Mutating a minibinder against a Bradyrhizobium transcriptional regulator

The site on this Bradyrhizobium transcriptional regulator posed a problem of mixed chemistry: a binder had to cover a greasy, methionine-rich patch while accommodating the charged glutamates beside it.

Target sequence: MLAQRLSRNLTDEERMIAYIEAAGASGIAAYEIANKGKIARDRVAVIGEMFENMGMIRSALVRTSDRGRKGTRYFMSKYGEPMIGEGGRLIPA

Starting binder, 73 residues: MESILMRNIEEAIEAAIKSGKLEKVLESVLKFAKSEEEKEEVRGIVERVKERANGDEPEAIEILDKFLERLEE

Backbone model:
């Protein structure tokens, strides 16, 4: 049972949901999760889709700076539908 | 130590009862729970949710019971 949960070796899914939960109403971008958890970008997308299908999270395309490209951002569902302004920027809750 | 993931799955199932999306959420949970360890954890979650919904949500209880049967397949 080497794959069982250890306090030091959480799965990608466990780390990802923890990051999203900790991010609060501002959410967290997919690239931030990938960097923080050392999780491949494609795998972050697969896990994100699974969590969204379960209704745990919501996703939106969000621009984080005036010159930045839009990227997927994840939010816990309890904060409702994220509001995105004309510039692709998150509107604060 | 309790899994943050399993706690969130439990909360998602409870929310689905209130929103009327229980069948859709459970289909996704079924696809997630592939290993016997995952199935055992999910079974525990569903049993706890049923206990808390006791008497208040008879249609949800029926859906949850059908899900438990599918989980064992």
């Amino acid at each position: 049972m080497l794959a069982q949960r250890l306090s030091r070796n959480l799965t990608d899914e466990e780390r990802m949901i923890a990051y999203i939960e900790a991010a609060g109403a501002s959410g967290i971008a997919a690239y931030e999760i990938a960097n923080k958890g050392k999780i491949a970008r494609d795998r972050v997308a697969v896990i994100g889709e699974m969590f969204e299908n379960m209704g745990m999270i919501r996703s939106a395309l969000v621009r984080t700076s005036d010159r930045g490209r839009k990227g997927t951002r994840y939010f816990m569902s309890k904060y409702g539908e994220p509001m995105i302004g004309e510039g692709g920027r998150l509107i604060p809750a | 130590m309790e899994s943050i993931l399993m706690r969130n799955i439990e909360e998602a199932i409870e929310a689905a009862i209130k929103s009327g999306k229980l069948e859709k959420v459970l289909e996704s949970v079924l696809k997630f729970a592939k290993s016997e360890e995952e199935k055992e954890e999910v079974r525990g979650i569903v049993e706890r949710v049923k206990e808390r919904a006791n008497g208040d949500e008879p249609e949800a209880i029926e859906i949850l019971d059908k899900f438990l049967e599918r989980l064992e397949e």

The structures and all effects on binding were a model's predictions, presumably reasonable but never measured. Each mutant was compared with the baseline, the best design up to that point. Target residues are labelled as such, and all others belong to the binder.

1. S3→A and L5→I altered a loop serine that hydrogen-bonded to target E14 and a helix 1 leucine resting against target E14, I17 and F51. The result was a large predicted loss. The binder could not be placed reliably, perhaps because alanine lacks the hydroxyl or because isoleucine branches closer to the backbone.

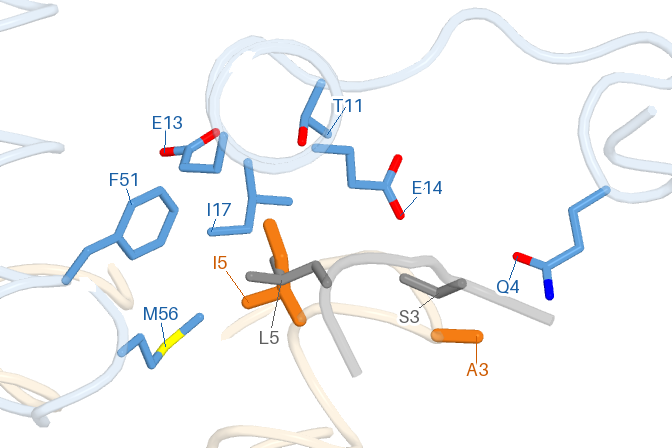
L5→I and S3→A near target E14, I17 and F51, with old side chains gray, new ones orange and target residues blue. Here and below, any dashes link polar atoms that lie close in one sampled model; the description keeps to bonds found in a majority of the models.

2. L5→E changed the same leucine, alongside E37→H in helix 3, where the glutamate had grazed target M1 and R5. Predicted affinity was far lower, and no convincing complex emerged. Burying an acid beside target E14 was a plausible cause, although the mutations were not separated.

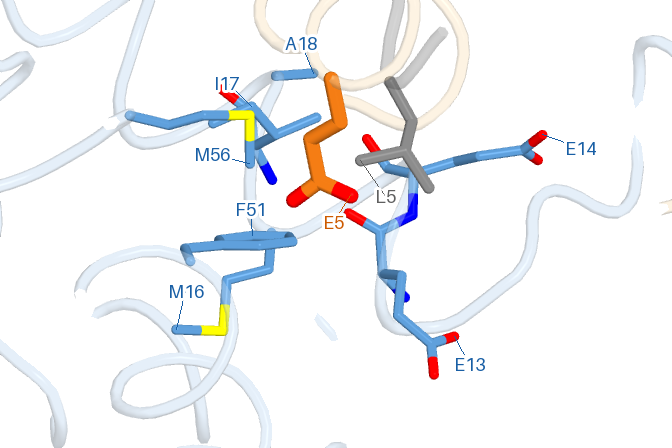
L5→E, overlaid on the earlier pose, near target E14, I17 and F51.

3. R7→N and S28→Q replaced a helix 1 arginine salt-bridged to target E21 and a helix 2 serine touching target M54. Together they were predicted to be neutral. N7 made no lasting contact, while Q28 reached target N53 as well as M54, so a loss and a gain may have cancelled.

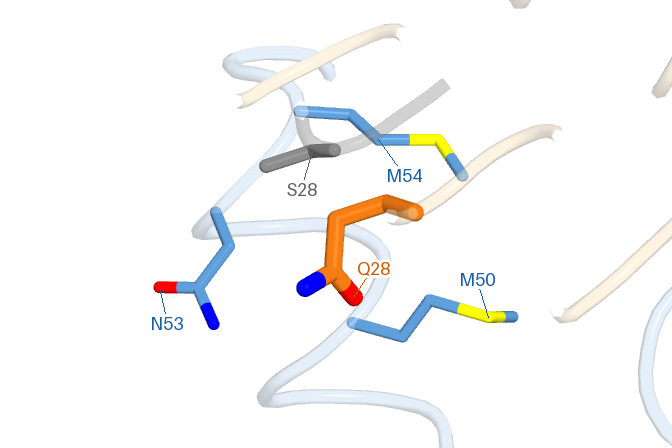
S28→Q beside target M50, N53 and M54.

4. I9→V shortened a helix 1 residue that brushed target M54 and M56. Predicted affinity hardly moved. Valine grazed only target M54, and V29 lost its contact with that methionine, suggesting that these particular contacts contributed little.

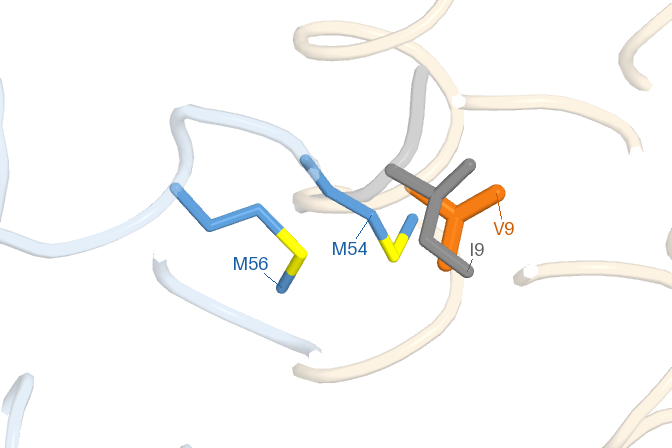
I9→V with target M54 and M56.

5. R7→I again replaced the arginine paired with target E21. The modelled interaction stayed about as strong. Isoleucine found no steady partner, so the salt bridge appeared dispensable, as exposed ion pairs often are when water competes for both charges.

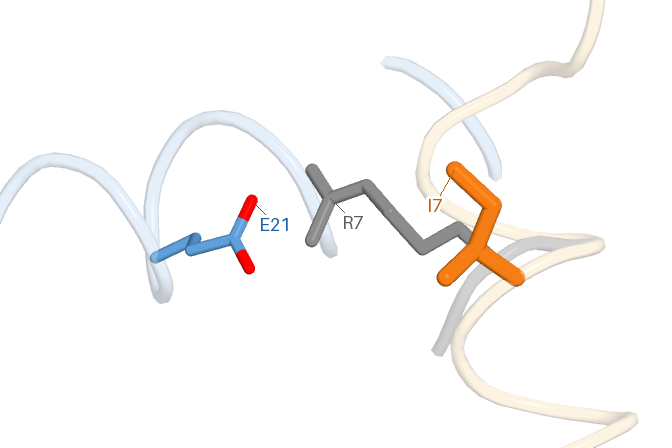
R7→I and target E21.

6. S28→Q, this time alone, lengthened the side chain lying against target M54. It gave a predicted gain and entered the baseline. Glutamine spanned target N53 and M54, and I9 settled against target M56, so broader coverage probably helped. By implication, R7→N had offset this gain in mutant 3, perhaps because asparagine suits helices poorly.

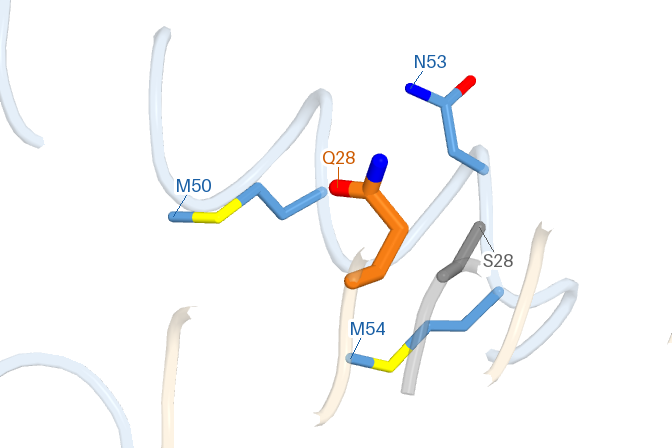
S28→Q with target M50, N53 and M54.

7. L5→H and N8→S came together in helix 1. L5 had nestled among target E13, E14, I17 and F51, while N8 had hydrogen-bonded to target E21 and touched target M56. The pair was predicted to impair binding severely, leaving no dependable pose. A polar ring may have fitted the leucine's site badly, and serine may have been too short to replace asparagine.

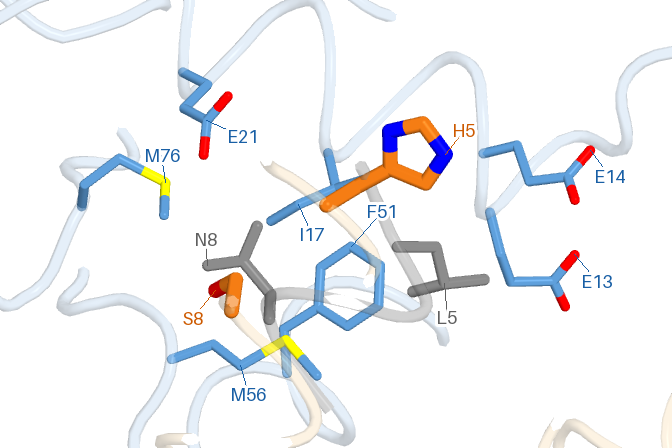
L5→H and N8→S, overlaid on the earlier pose, near target I17, E21, F51 and M56.

8. I4→L reshaped the helix 1 side chain covering target I17 and A18. This was predicted to be neutral. Leucine kept both contacts and added target E21, and N8 reached target I17, but I9 lost its packing against target M56. The contacts seemed to have been redistributed without net benefit.

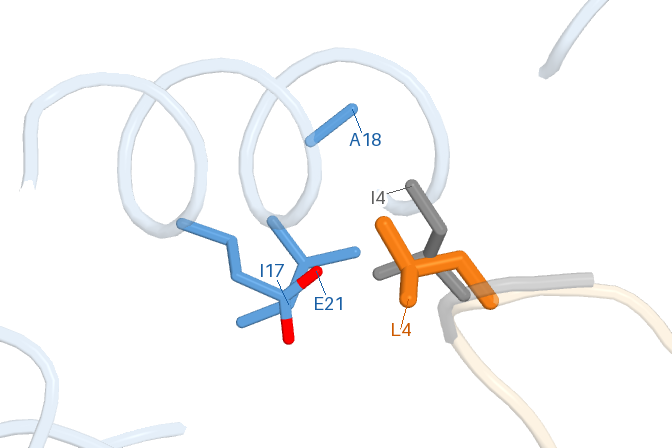
I4→L against target I17, A18 and E21.

9. F32→L exchanged a helix 2 aromatic ring that lay on target E13 and M50. The modelled interaction got stronger, and the mutation was kept. Leucine retained both partners and also touched target M54, so a smaller aliphatic group probably fitted better between the methionines.

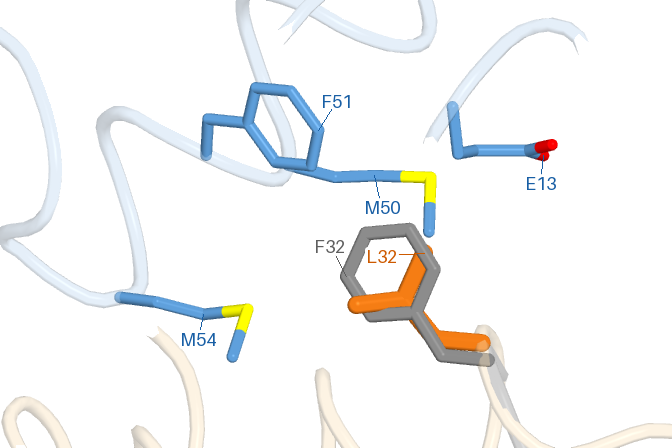
F32→L among target E13, M50, F51 and M54.

10. S3→G and I4→M changed a serine now only skimming target E14 and the isoleucine on target I17 and A18. Predicted affinity fell steeply, with no well-defined complex. Glycine loosens a backbone and methionine is more flexible than isoleucine, so either might have unsettled the start of helix 1.

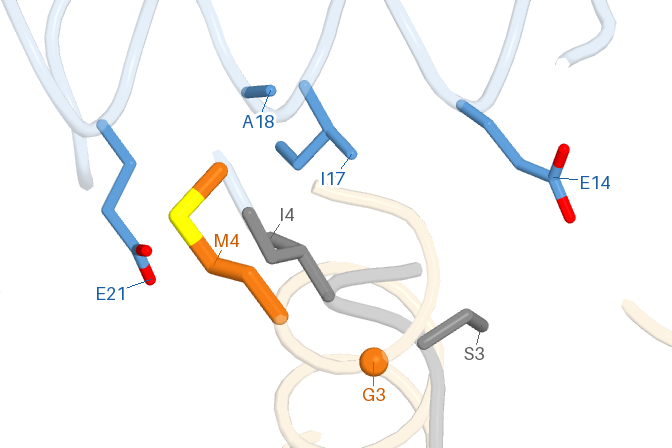
I4→M and S3→G, overlaid on the earlier pose, near target E14, I17 and A18.

11. I13→V trimmed a helix 1 residue with no persistent target contact. There was neither a predicted gain nor a loss. Valine also stayed off the interface, and the fold apparently tolerated the smaller side chain.

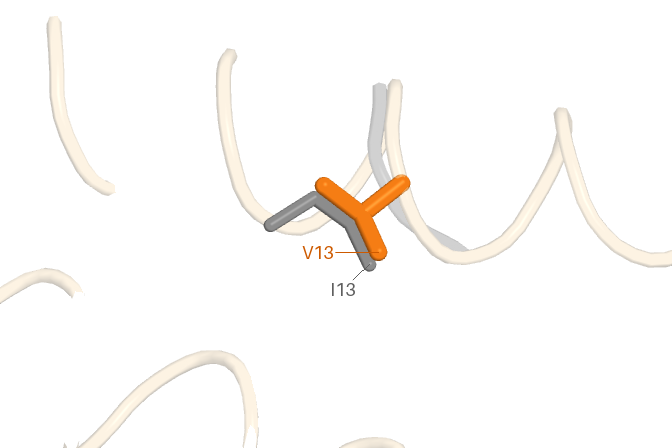
I13→V, with no target residue near enough to draw.

12. N8→Q extended the amide contacting target E21 and M56, while E38→R reversed a helix 3 charge at the fringe of target T11. Predicted affinity was essentially unchanged. Q8 lay against target M56 and M76 without the hydrogen bond, and I4 reached target E21. R38 hydrogen-bonded to target T11 and formed a salt bridge with target E14, possibly compensating for the bond lost at position 8.

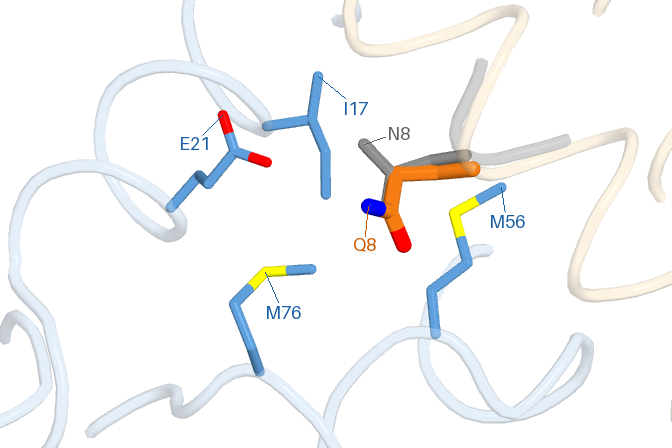
N8→Q near target I17, E21, M56 and M76.

13. I4→W put an indole ring where isoleucine had met target I17 and A18. It was predicted to be strongly deleterious. No trustworthy pose remained, and the likeliest explanation was that tryptophan was too bulky to sit against this target helix.

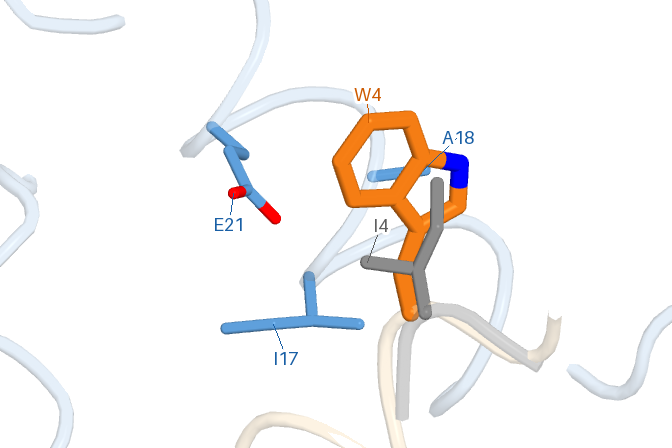
I4→W with target I17, A18 and E21.

14. L5→K and Q28→W replaced the leucine on target E14, I17 and F51 and the glutamine on target N53 and M54. The modelled interaction became much weaker, and the binder's placement was uncertain. Despite the nearby acid, lysine may have paid heavily for burying its charge, though the tryptophan could also have been responsible.

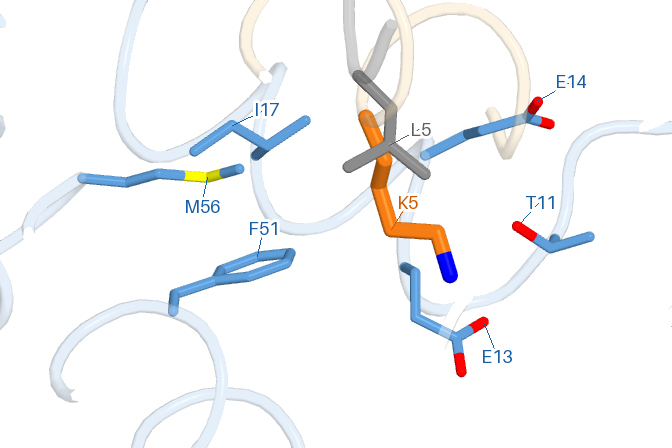
L5→K, overlaid on the earlier pose, near target E14, I17 and F51.

15. N8→L substituted a similarly sized hydrocarbon for the amide that bonded to target E21 and touched target M56. Predicted affinity was lower. Leucine contacted target I17, M56 and M76, and L5 added target E13 and M56, but the hydrogen bond vanished and I4 lost its hold on target I17 and A18. The added packing apparently could not repay those losses.

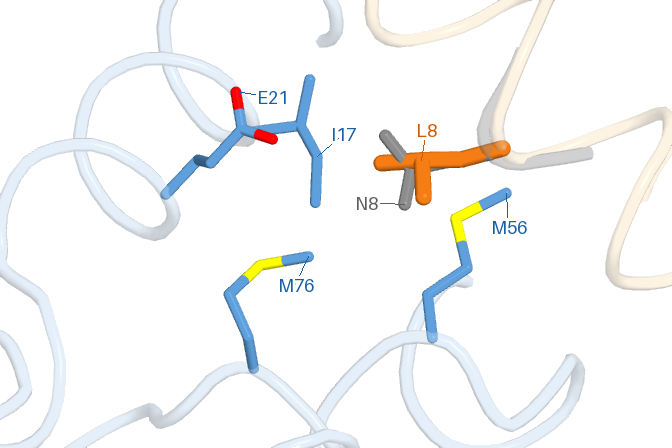
N8→L among target I17, E21, M56 and M76.

16. E38→K changed the glutamate that grazed target T11, and I63→E changed a helix 4 residue without a steady target contact. The combination was predicted to be beneficial, and both were carried forward. K38 formed a salt bridge with target E14, while E63 stayed off the interface. Charge complementarity was a plausible reason, but lysine was never tested alone, and arginine had made the same bridge in the neutral mutant 12.

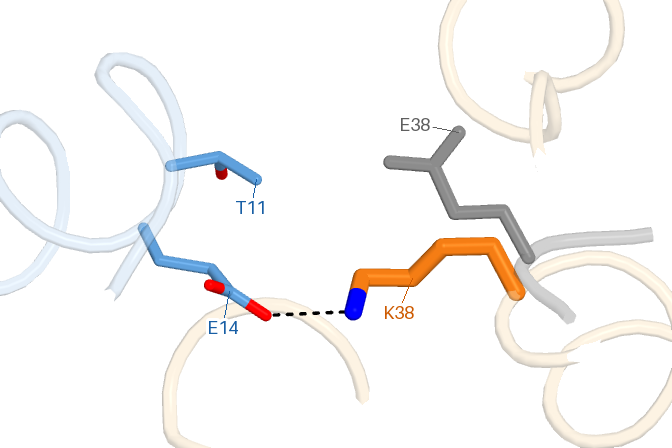
E38→K with target T11 and E14.

17. M1→S in the N-terminal loop and I45→V in helix 3 altered two residues that made no sustained contact with the target. They were predicted to improve binding and joined the baseline. S1 brushed target A3, and V45 still had no target partner. Elsewhere, K31 settled on target M50, K38 packed against target E14, and K34 lost a like-charge approach to target R43, although E41 gained one to target E14. A small shift in the binder's seating may have helped, but the contacts did not reveal which mutation mattered.

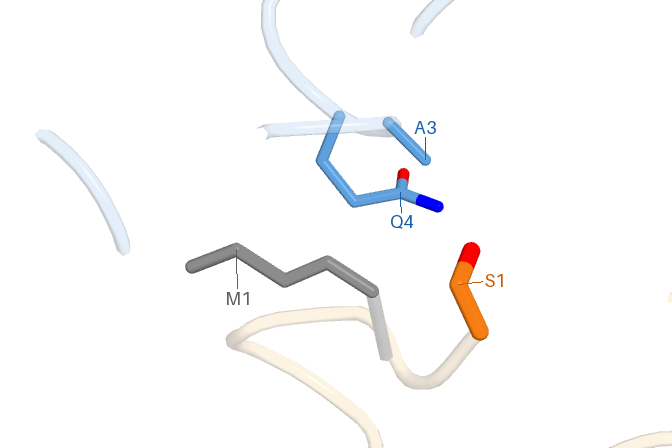
M1→S near target A3 and Q4, with the old binder overlaid on the new pose.

18. A16→L in helix 1 and F67→G in helix 4 changed residues that lacked stable target contacts. A large predicted loss followed, with no reliable pose. Interface contacts offered no explanation, but crowding by leucine or the replacement of a large ring with helix-weakening glycine could have disturbed the fold.

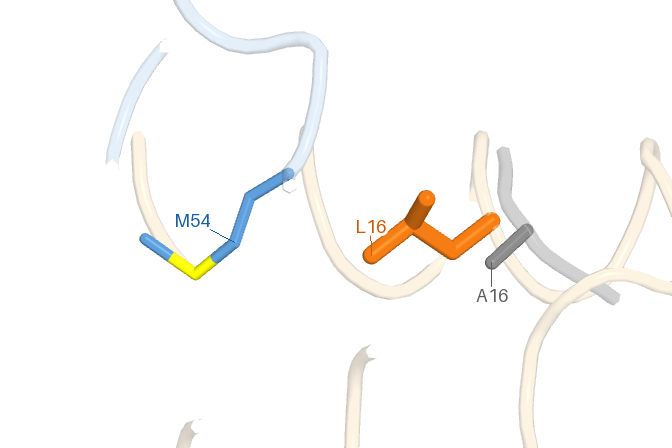
A16→L, overlaid on the earlier pose, near target M54.

The best design was mutant 17, which carried M1→S, S28→Q, F32→L, E38→K, I45→V and I63→E. Its interface was confidently modelled, and its predicted affinity was far higher than that of the starting binder.

Final sequence: SESILMRNIEEAIEAAIKSGKLEKVLEQVLKLAKSEEKKEEVRGVVERVKERANGDEPEAIEELDKFLERLEE

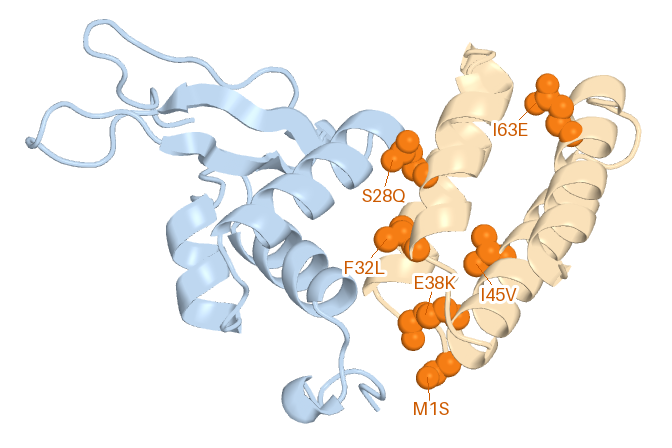
The final complex, with the target pale blue, the binder pale orange and side chains that differ from the start as orange spheres.

Overall, the predictions favored medium-sized aliphatic side chains on the greasy patch: isoleucine or leucine at position 4 over target I17 and A18, leucine at 5 against target I17 and F51, and leucine at 32 by target M50 and M54. Every mutant that replaced L5 suffered a large predicted loss, though each carried a second mutation. I9 and V25 completed the cover over target M56 and M54.

Around that patch, the predictions favored polar residues with the right reach: asparagine at 8 to hydrogen-bond with target E21, glutamine at 28 to span target N53 and M54, and, less certainly, lysine at 38 opposite target E14. The R7 salt bridge appeared optional. They argued against tryptophan at 4 and leucine at 8 and, on the weaker evidence of paired mutations, against polar or charged residues at 5 and glycine at 3 or 67.